Interviewer: A leucine juts from a helix of our target, Stage II sporulation protein from the Amycolatopsis methanolica group, toward a 71-residue minibinder.

Target: MVGRLDDGQSRGMGVAASGRGEVEWMVSSGPEEVGDSEPVVVVEPRQDATVVHVAGELDMLTAPQVEAAVLREVRSAADVIVLDLSRVTFLGLQGLSIIVVAQEEAGDTEVRVVASTPVTLRPLQLTQIDRLVDVYGSLAEALAPATPQPGEPGRSVRQ

Starting binder: SLREIILELIKERLRRMFDENGVNDPEIRAQLREIEEGAKDIQDLEQRLRDLPELPPEYQPVLRIFFRRRR

This is the structural model for those sequences.
Amino acid sequence: MVGRLDDGQSRGMGVAASGRGEVEWMVSSGPEEVGDSEPVVVVEPRQDATVVHVAGELDMLTAPQVEAAVLREVRSAADVIVLDLSRVTFLGLQGLSIIVVAQEEAGDTEVRVVASTPVTLRPLQLTQIDRLVDVYGSLAEALAPATPQPGEPGRSVRQ
Amino acid sequence: SLREIILELIKERLRRMFDENGVNDPEIRAQLREIEEGAKDIQDLEQRLRDLPELPPEYQPVLRIFFRRRR
Repeated sequence: MVGRLDDGQSRGMGVAASGRGEVEWMVSSGPEEVGDSEPVVVVEPRQDATVVHVAGELDMLTAPQVEAAVLREVRSAADVIVLDLSRVTFLGLQGLSIIVVAQEEAGDTEVRVVASTPVTLRPLQLTQIDRLVDVYGSLAEALAPATPQPGEPGRSVRQ
Repeated sequence: SLREIILELIKERLRRMFDENGVNDPEIRAQLREIEEGAKDIQDLEQRLRDLPELPPEYQPVLRIFFRRRR
């Protein structure tokens, strides 16, 4: 039986204002190509949410740039931020930290995470972080309202 | 800080993994406790775990989920 993490110590540590990092938002120059050590972060504003697409590896080498980009969007007064990890090829400990920091910094902003493959879903489940944040199996599900609203067309913004 | 909370969640998960896999070797348990008590942040924890030479084979696939061994 996988044990439950029951620390009950989510103290108000929301003062971890580490979002001052300067990060270039990069659009991959290869449309489907993701380098092993080079993450791609693309911010896609939409009508009801801002989608932050992350591709590549999230590990201790790449996490600082991704964290800065994610926290900037979380702090930008959007009502909903969707962290789309569907093209992440490795989700390491530092990447898991980004997700939880985003949730802690969210304030009134709702944070939704897309983890559509075992590469991202397995680490979230093993650490029970999926119990701390809302995780969706697809971007369409993450963009739907809380009621059963069909998928938003999501194709109205540039990539 | 939230990073400290996450660090403790990960430490707790690691402890549970050892319990669930029946690892009772006192030396391994002492090494893991020393790592947990000494690690200051997630980066430090990851490095210390990478330096462990004697983890039972059943733990290796799970550790690979958490960090890349080739770095």

Designer: That is the target's Leu93. Every structure and binding effect here is computed, not measured. Each candidate is compared with the reference, the best design so far.

Interviewer: What happens with E12L, V62A and F66L?

Designer: The candidate is predicted to bind far more weakly, with no reliable placement. Of these binder residues, only Phe66 in helix 4 had steady contacts, meeting the target's Leu93, Leu96 and Thr127 and sharing a backbone hydrogen bond with Leu93. A smaller side chain may underfill that patch.

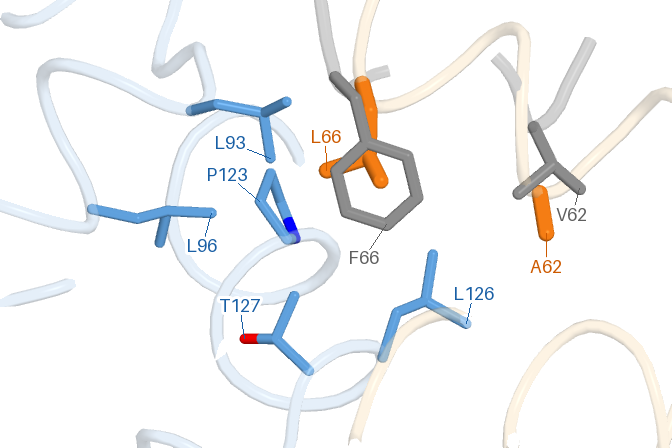
F66L and V62A near the target's Leu93, Leu96 and Thr127, with old side chains gray, new ones orange and target residues blue. Here and below, any dashes link polar atoms that lie close in one sampled model; the text follows the consensus of the predictions, so the two can differ.

Interviewer: And L9T, R16N and E46W?

Designer: They are predicted to be very damaging, leaving the binding position uncertain. The two helix 1 residues had little contact, but Glu46 in helix 3 lay against the target's Leu93, where tryptophan may be too bulky.

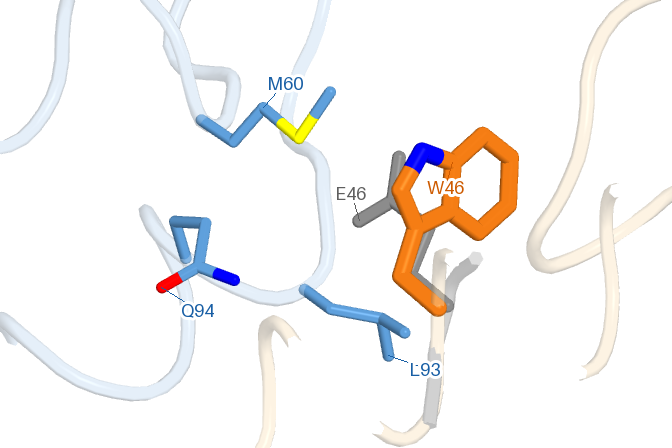
E46W laid onto the reference pose, beside the target's Met60, Leu93 and Gln94.

Interviewer: What about R68P alone?

Designer: It is predicted to bind more weakly, without a dependable pose. Arg68, in the binder's tail, paired with the target's Glu57 and rested on Phe90. Proline cannot supply that salt bridge.

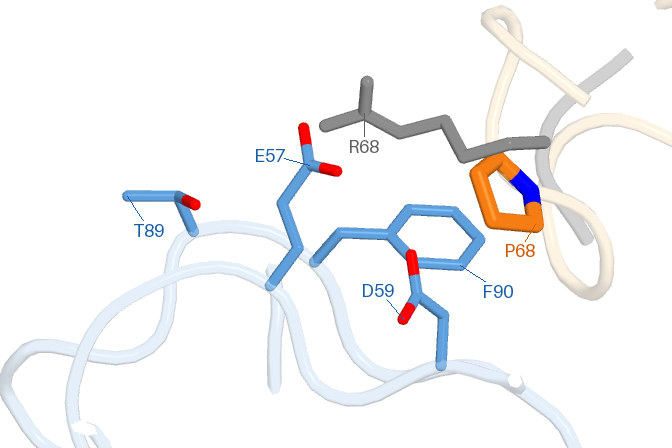
R68P near the target's Glu57, Asp59 and Phe90.

Interviewer: How do I6L, E46D and F67V fare?

Designer: They are predicted to be advantageous, and become part of the reference. In helix 1, Ile6 met only the target's Val100; leucine also reaches Leu96, Thr127 and Ile129. Asp46 keeps Leu93 and adds Met60. Phe67 in the tail grazed Phe90, whereas valine joins the binder's Leu45 against Leu93. Broader nonpolar burial probably helps, though no single edit can claim it.

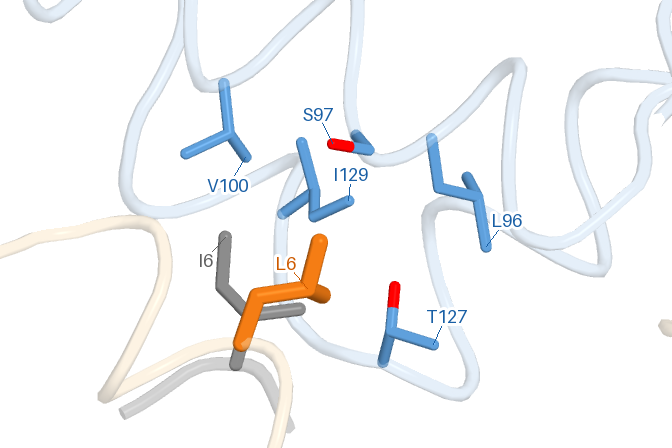
I6L, with the old binder laid onto the new pose, beside the target's Leu96, Val100, Thr127 and Ile129.

Interviewer: What of I42A with R68K?

Designer: The pair is predicted to bind more weakly, and the pose moves. Lysine preserves the contacts with the target's Glu57 and Phe90. Alanine in helix 3 keeps Leu93 but loses isoleucine's reach to Gln94 and Ser97, a possible cause.

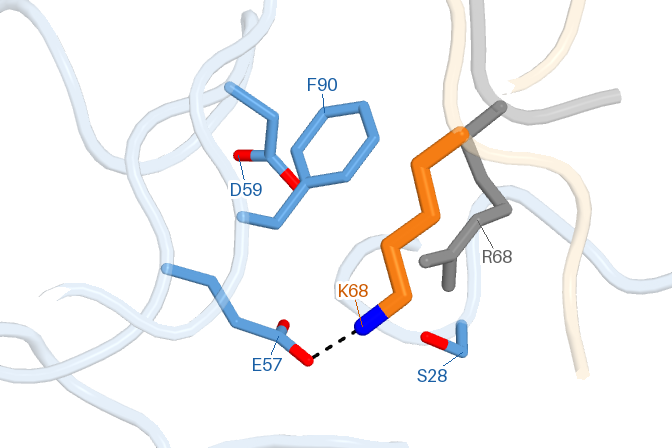
R68K, with the old binder laid onto the new pose, near the target's Glu57 and Phe90.

Interviewer: And S1K, L2V and R3I, at the binder's amino terminus?

Designer: This candidate is predicted to bind much more weakly and cannot be placed with confidence. Ser1 made little contact, but Leu2 covered the target's Val100, Gln103 and Glu104, while Arg3 met Val101 and formed a salt bridge with Glu104. Valine is shorter and isoleucine uncharged, so both may suit that patch poorly.

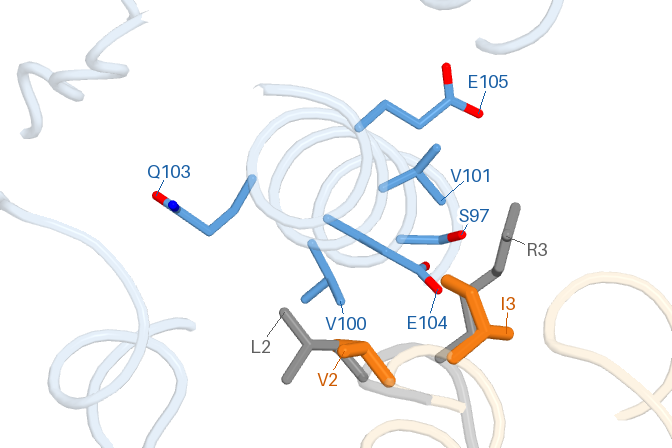
L2V and R3I near the target's Val100, Val101, Gln103 and Glu104.

Interviewer: What follows from L9F, L45N and I65V?

Designer: They are predicted to be severely damaging, with no trustworthy pose. Leu9 only skimmed the target's Thr127. Leu45 in helix 3 met Leu93, and Ile65 in helix 4 met Arg122, Pro123 and Leu126. A polar asparagine and a shorter valine could both erode nonpolar contact.

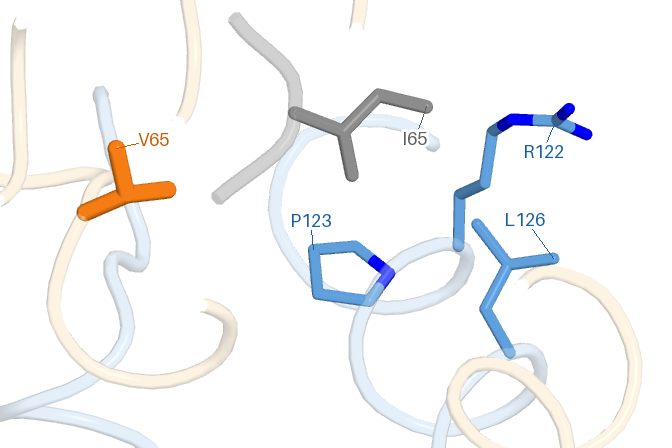
I65V laid onto the reference pose, beside the target's Arg122, Pro123 and Leu126.

Interviewer: How about R3G, I10A and R68Y?

Designer: The result is predicted to bind far more weakly, its position unresolved. The edits remove the charges that paired with the target's Glu104 and Glu57, and shrink Ile10, which touched Leu93 and Thr127. Glycine may also loosen helix 1.

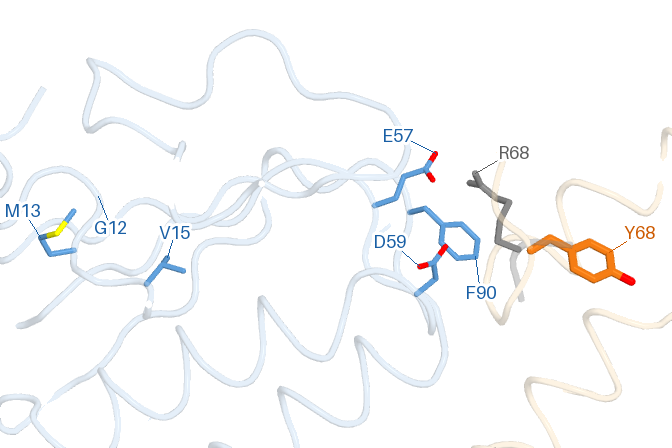
R68Y near the target's Glu57, Asp59 and Phe90.

Interviewer: And R3F, R50W and F66Q?

Designer: The set is predicted to be highly damaging, and no clear pose emerges. Phenylalanine cannot pair with the target's Glu104, tryptophan replaces a helix 3 arginine lying on Met60, and polar glutamine replaces the ring against Leu93, Leu96 and Leu126. Any could contribute.

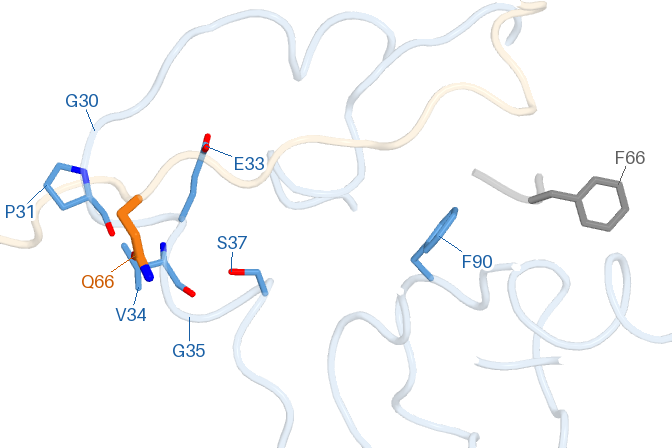
F66Q laid onto the reference pose, with the target's Pro31, Glu33, Val34 and Phe90.

Interviewer: What do L9R and P61E do?

Designer: The candidate is predicted to bind more tightly and becomes the reference. Where Leu9 just brushed the target's Thr127, arginine hydrogen bonds to the backbone of Thr127 and Gln128 and lies along Gln128. Its long, polar side chain seems suited to this edge. Position 61 makes no steady contact either way, though glutamate might steady helix 4.

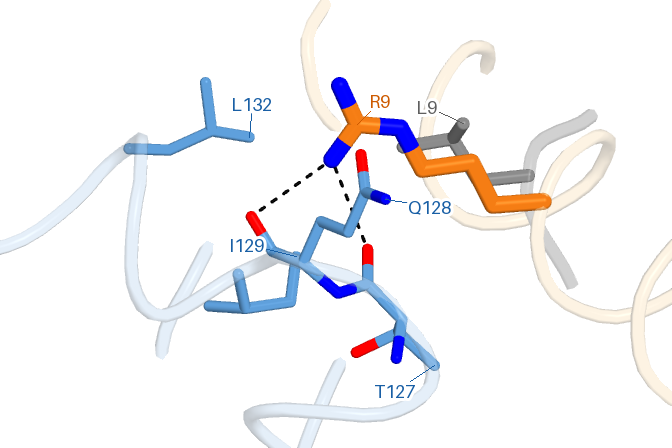
L9R beside the target's Thr127, Gln128 and Ile129.

Interviewer: And R13A by itself?

Designer: It is predicted to bind far more tightly, so it carries forward. Arg13 in helix 1 touched the target's Leu126 and hydrogen bonded to its backbone; alanine keeps only the touch. The binder's Arg9 gains Thr127 and Ile65 gains Arg122, while Leu2 loses Val100 and Leu6 loses Thr127. These exchanges hardly explain so large a gain, though alanine may relieve crowding.

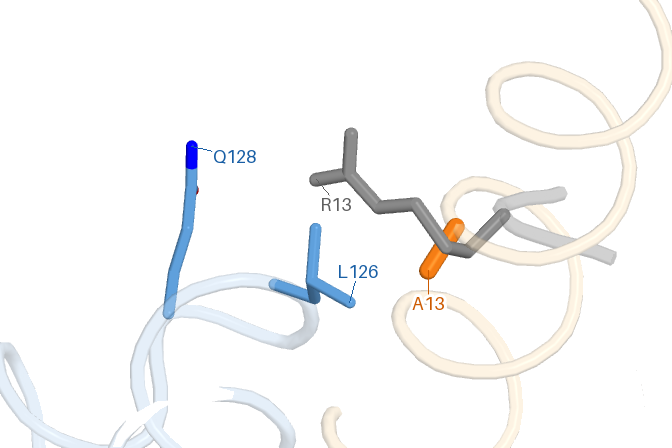
R13A beside the target's Leu126 and Gln128.

Interviewer: What about Q43K, R64S and R68P?

Designer: They are predicted to be tolerated, and the reference stays. Position 43 in helix 3 still skims the target's Met60 and Gln94, and position 64 in helix 4 skims Phe90. Pro68 retains Phe90 but loses Glu57. R68P was predicted to be damaging earlier, so perhaps the revised interface depends less on that salt bridge.

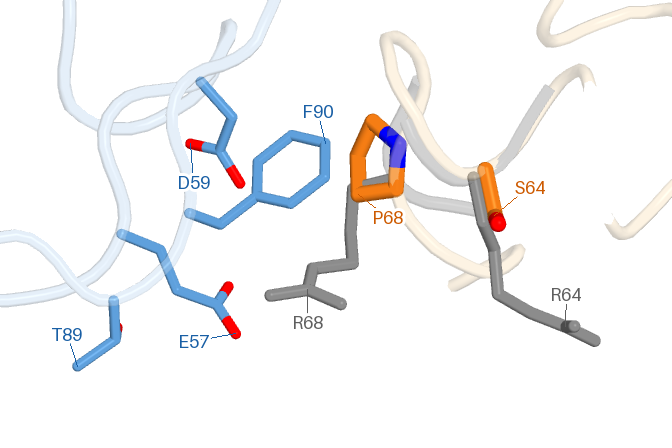
R68P and R64S near the target's Glu57 and Phe90.

Interviewer: How do Q47Y and F66Q compare?

Designer: They are predicted to be very damaging. Tyr47 in helix 3 loosens glutamine's contact with the target's Met60. Gln66 merely grazes Leu93, losing the backbone hydrogen bond along with Leu96, Pro123, Leu126 and Thr127. The binder's Arg3 also loses its backbone hydrogen bond to Glu104. The missing ring is the likelier cause, though it is never changed alone.

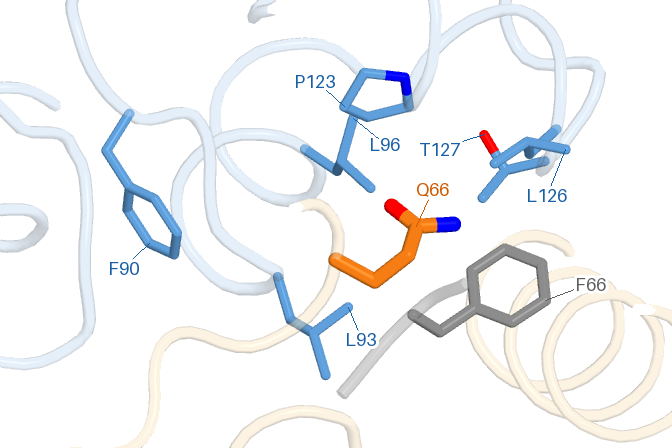
F66Q near the target's Leu93, Leu96, Pro123, Leu126 and Thr127.

Interviewer: And I10V with Q43K and R64S?

Designer: Predicted binding is about unchanged, so none is kept. Valine in helix 1 still reaches the target's Leu93, apparently supplying enough nonpolar surface, and the other two positions remain peripheral.

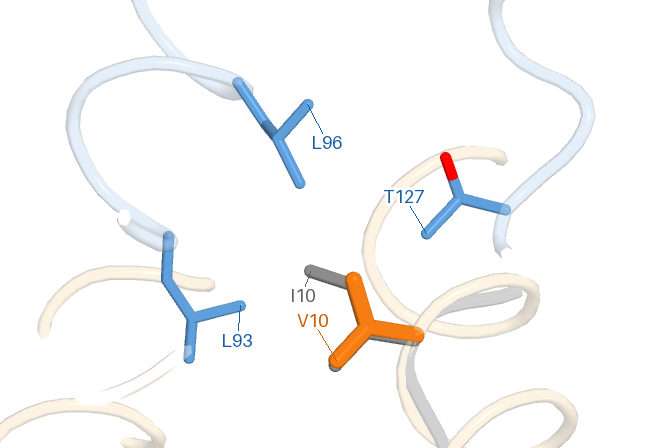
I10V beside the target's Leu93, Leu96 and Thr127.

Interviewer: What happens with R16E and I65M?

Designer: This candidate is predicted to bind more weakly. Methionine keeps isoleucine's contacts with the target's Arg122 and Leu126. Arg16 in helix 1 had come to hydrogen bond with the Leu126 backbone; glutamate cannot donate that bond and loses steady contact, which may explain the decline.

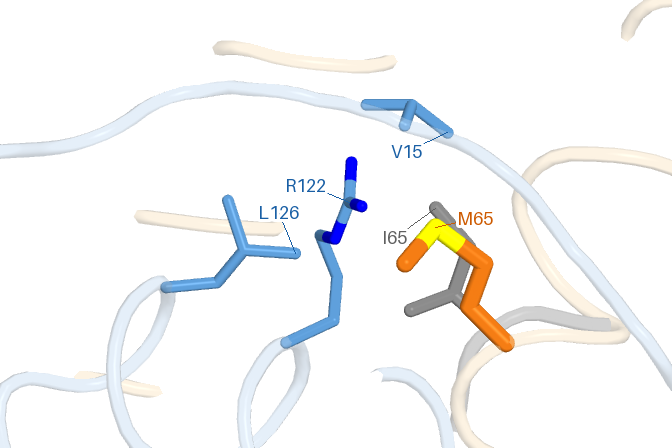
I65M, with the old binder laid onto the new pose, beside the target's Arg122 and Leu126.

Interviewer: And L2M, A13Y and R68D?

Designer: Together they are predicted to be damaging. Met2 keeps leucine's contacts and adds the target's Val100. Tyr13 still meets Leu126, but the binder's Met17 loses it. Asp68 stays on Phe90 while putting a negative charge near Glu57. Repulsion or tyrosine's bulk could be responsible.

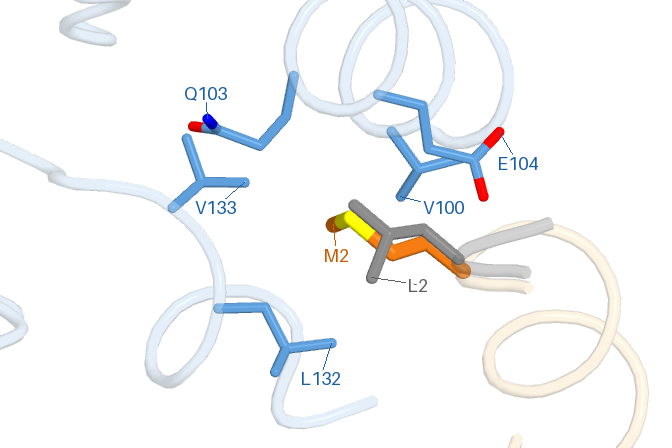
L2M near the target's Val100, Gln103, Glu104 and Leu132.

Interviewer: Which design comes out best?

Designer: The one carrying I6L, L9R, R13A, E46D, P61E and F67V. It is predicted to bind far more tightly than the start, with a confidently modelled interface.

Final binder: SLREILLERIKEALRRMFDENGVNDPEIRAQLREIEEGAKDIQDLDQRLRDLPELPPEYQEVLRIFVRRRR

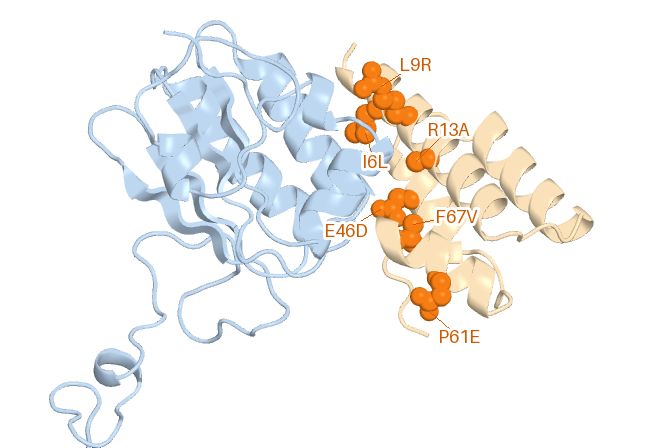
The final complex, with the target pale blue, the binder pale orange and side chains that differ from the start as orange spheres.

Interviewer: So what does this target want?

Designer: The predictions favor nonpolar cover around the target's Leu93, Leu96 and Val100: phenylalanine at binder position 66, leucine at 6 and 45, isoleucine at 42, isoleucine or valine at 10, and valine at 67. Against the target's Leu126, they favor a small alanine at 13 and isoleucine at 65. Around the edge, they favor arginines at 9 and 16 for backbone hydrogen bonds, and at 3 to pair with the target's Glu104.

They disfavor a smaller or polar residue at 66, bulk at 13 and negative charge at 16 or 68, although the salt bridge from 68 looks dispensable in the improved design. Most of these preferences are inferred from grouped edits; alanine at 13 has the most direct support.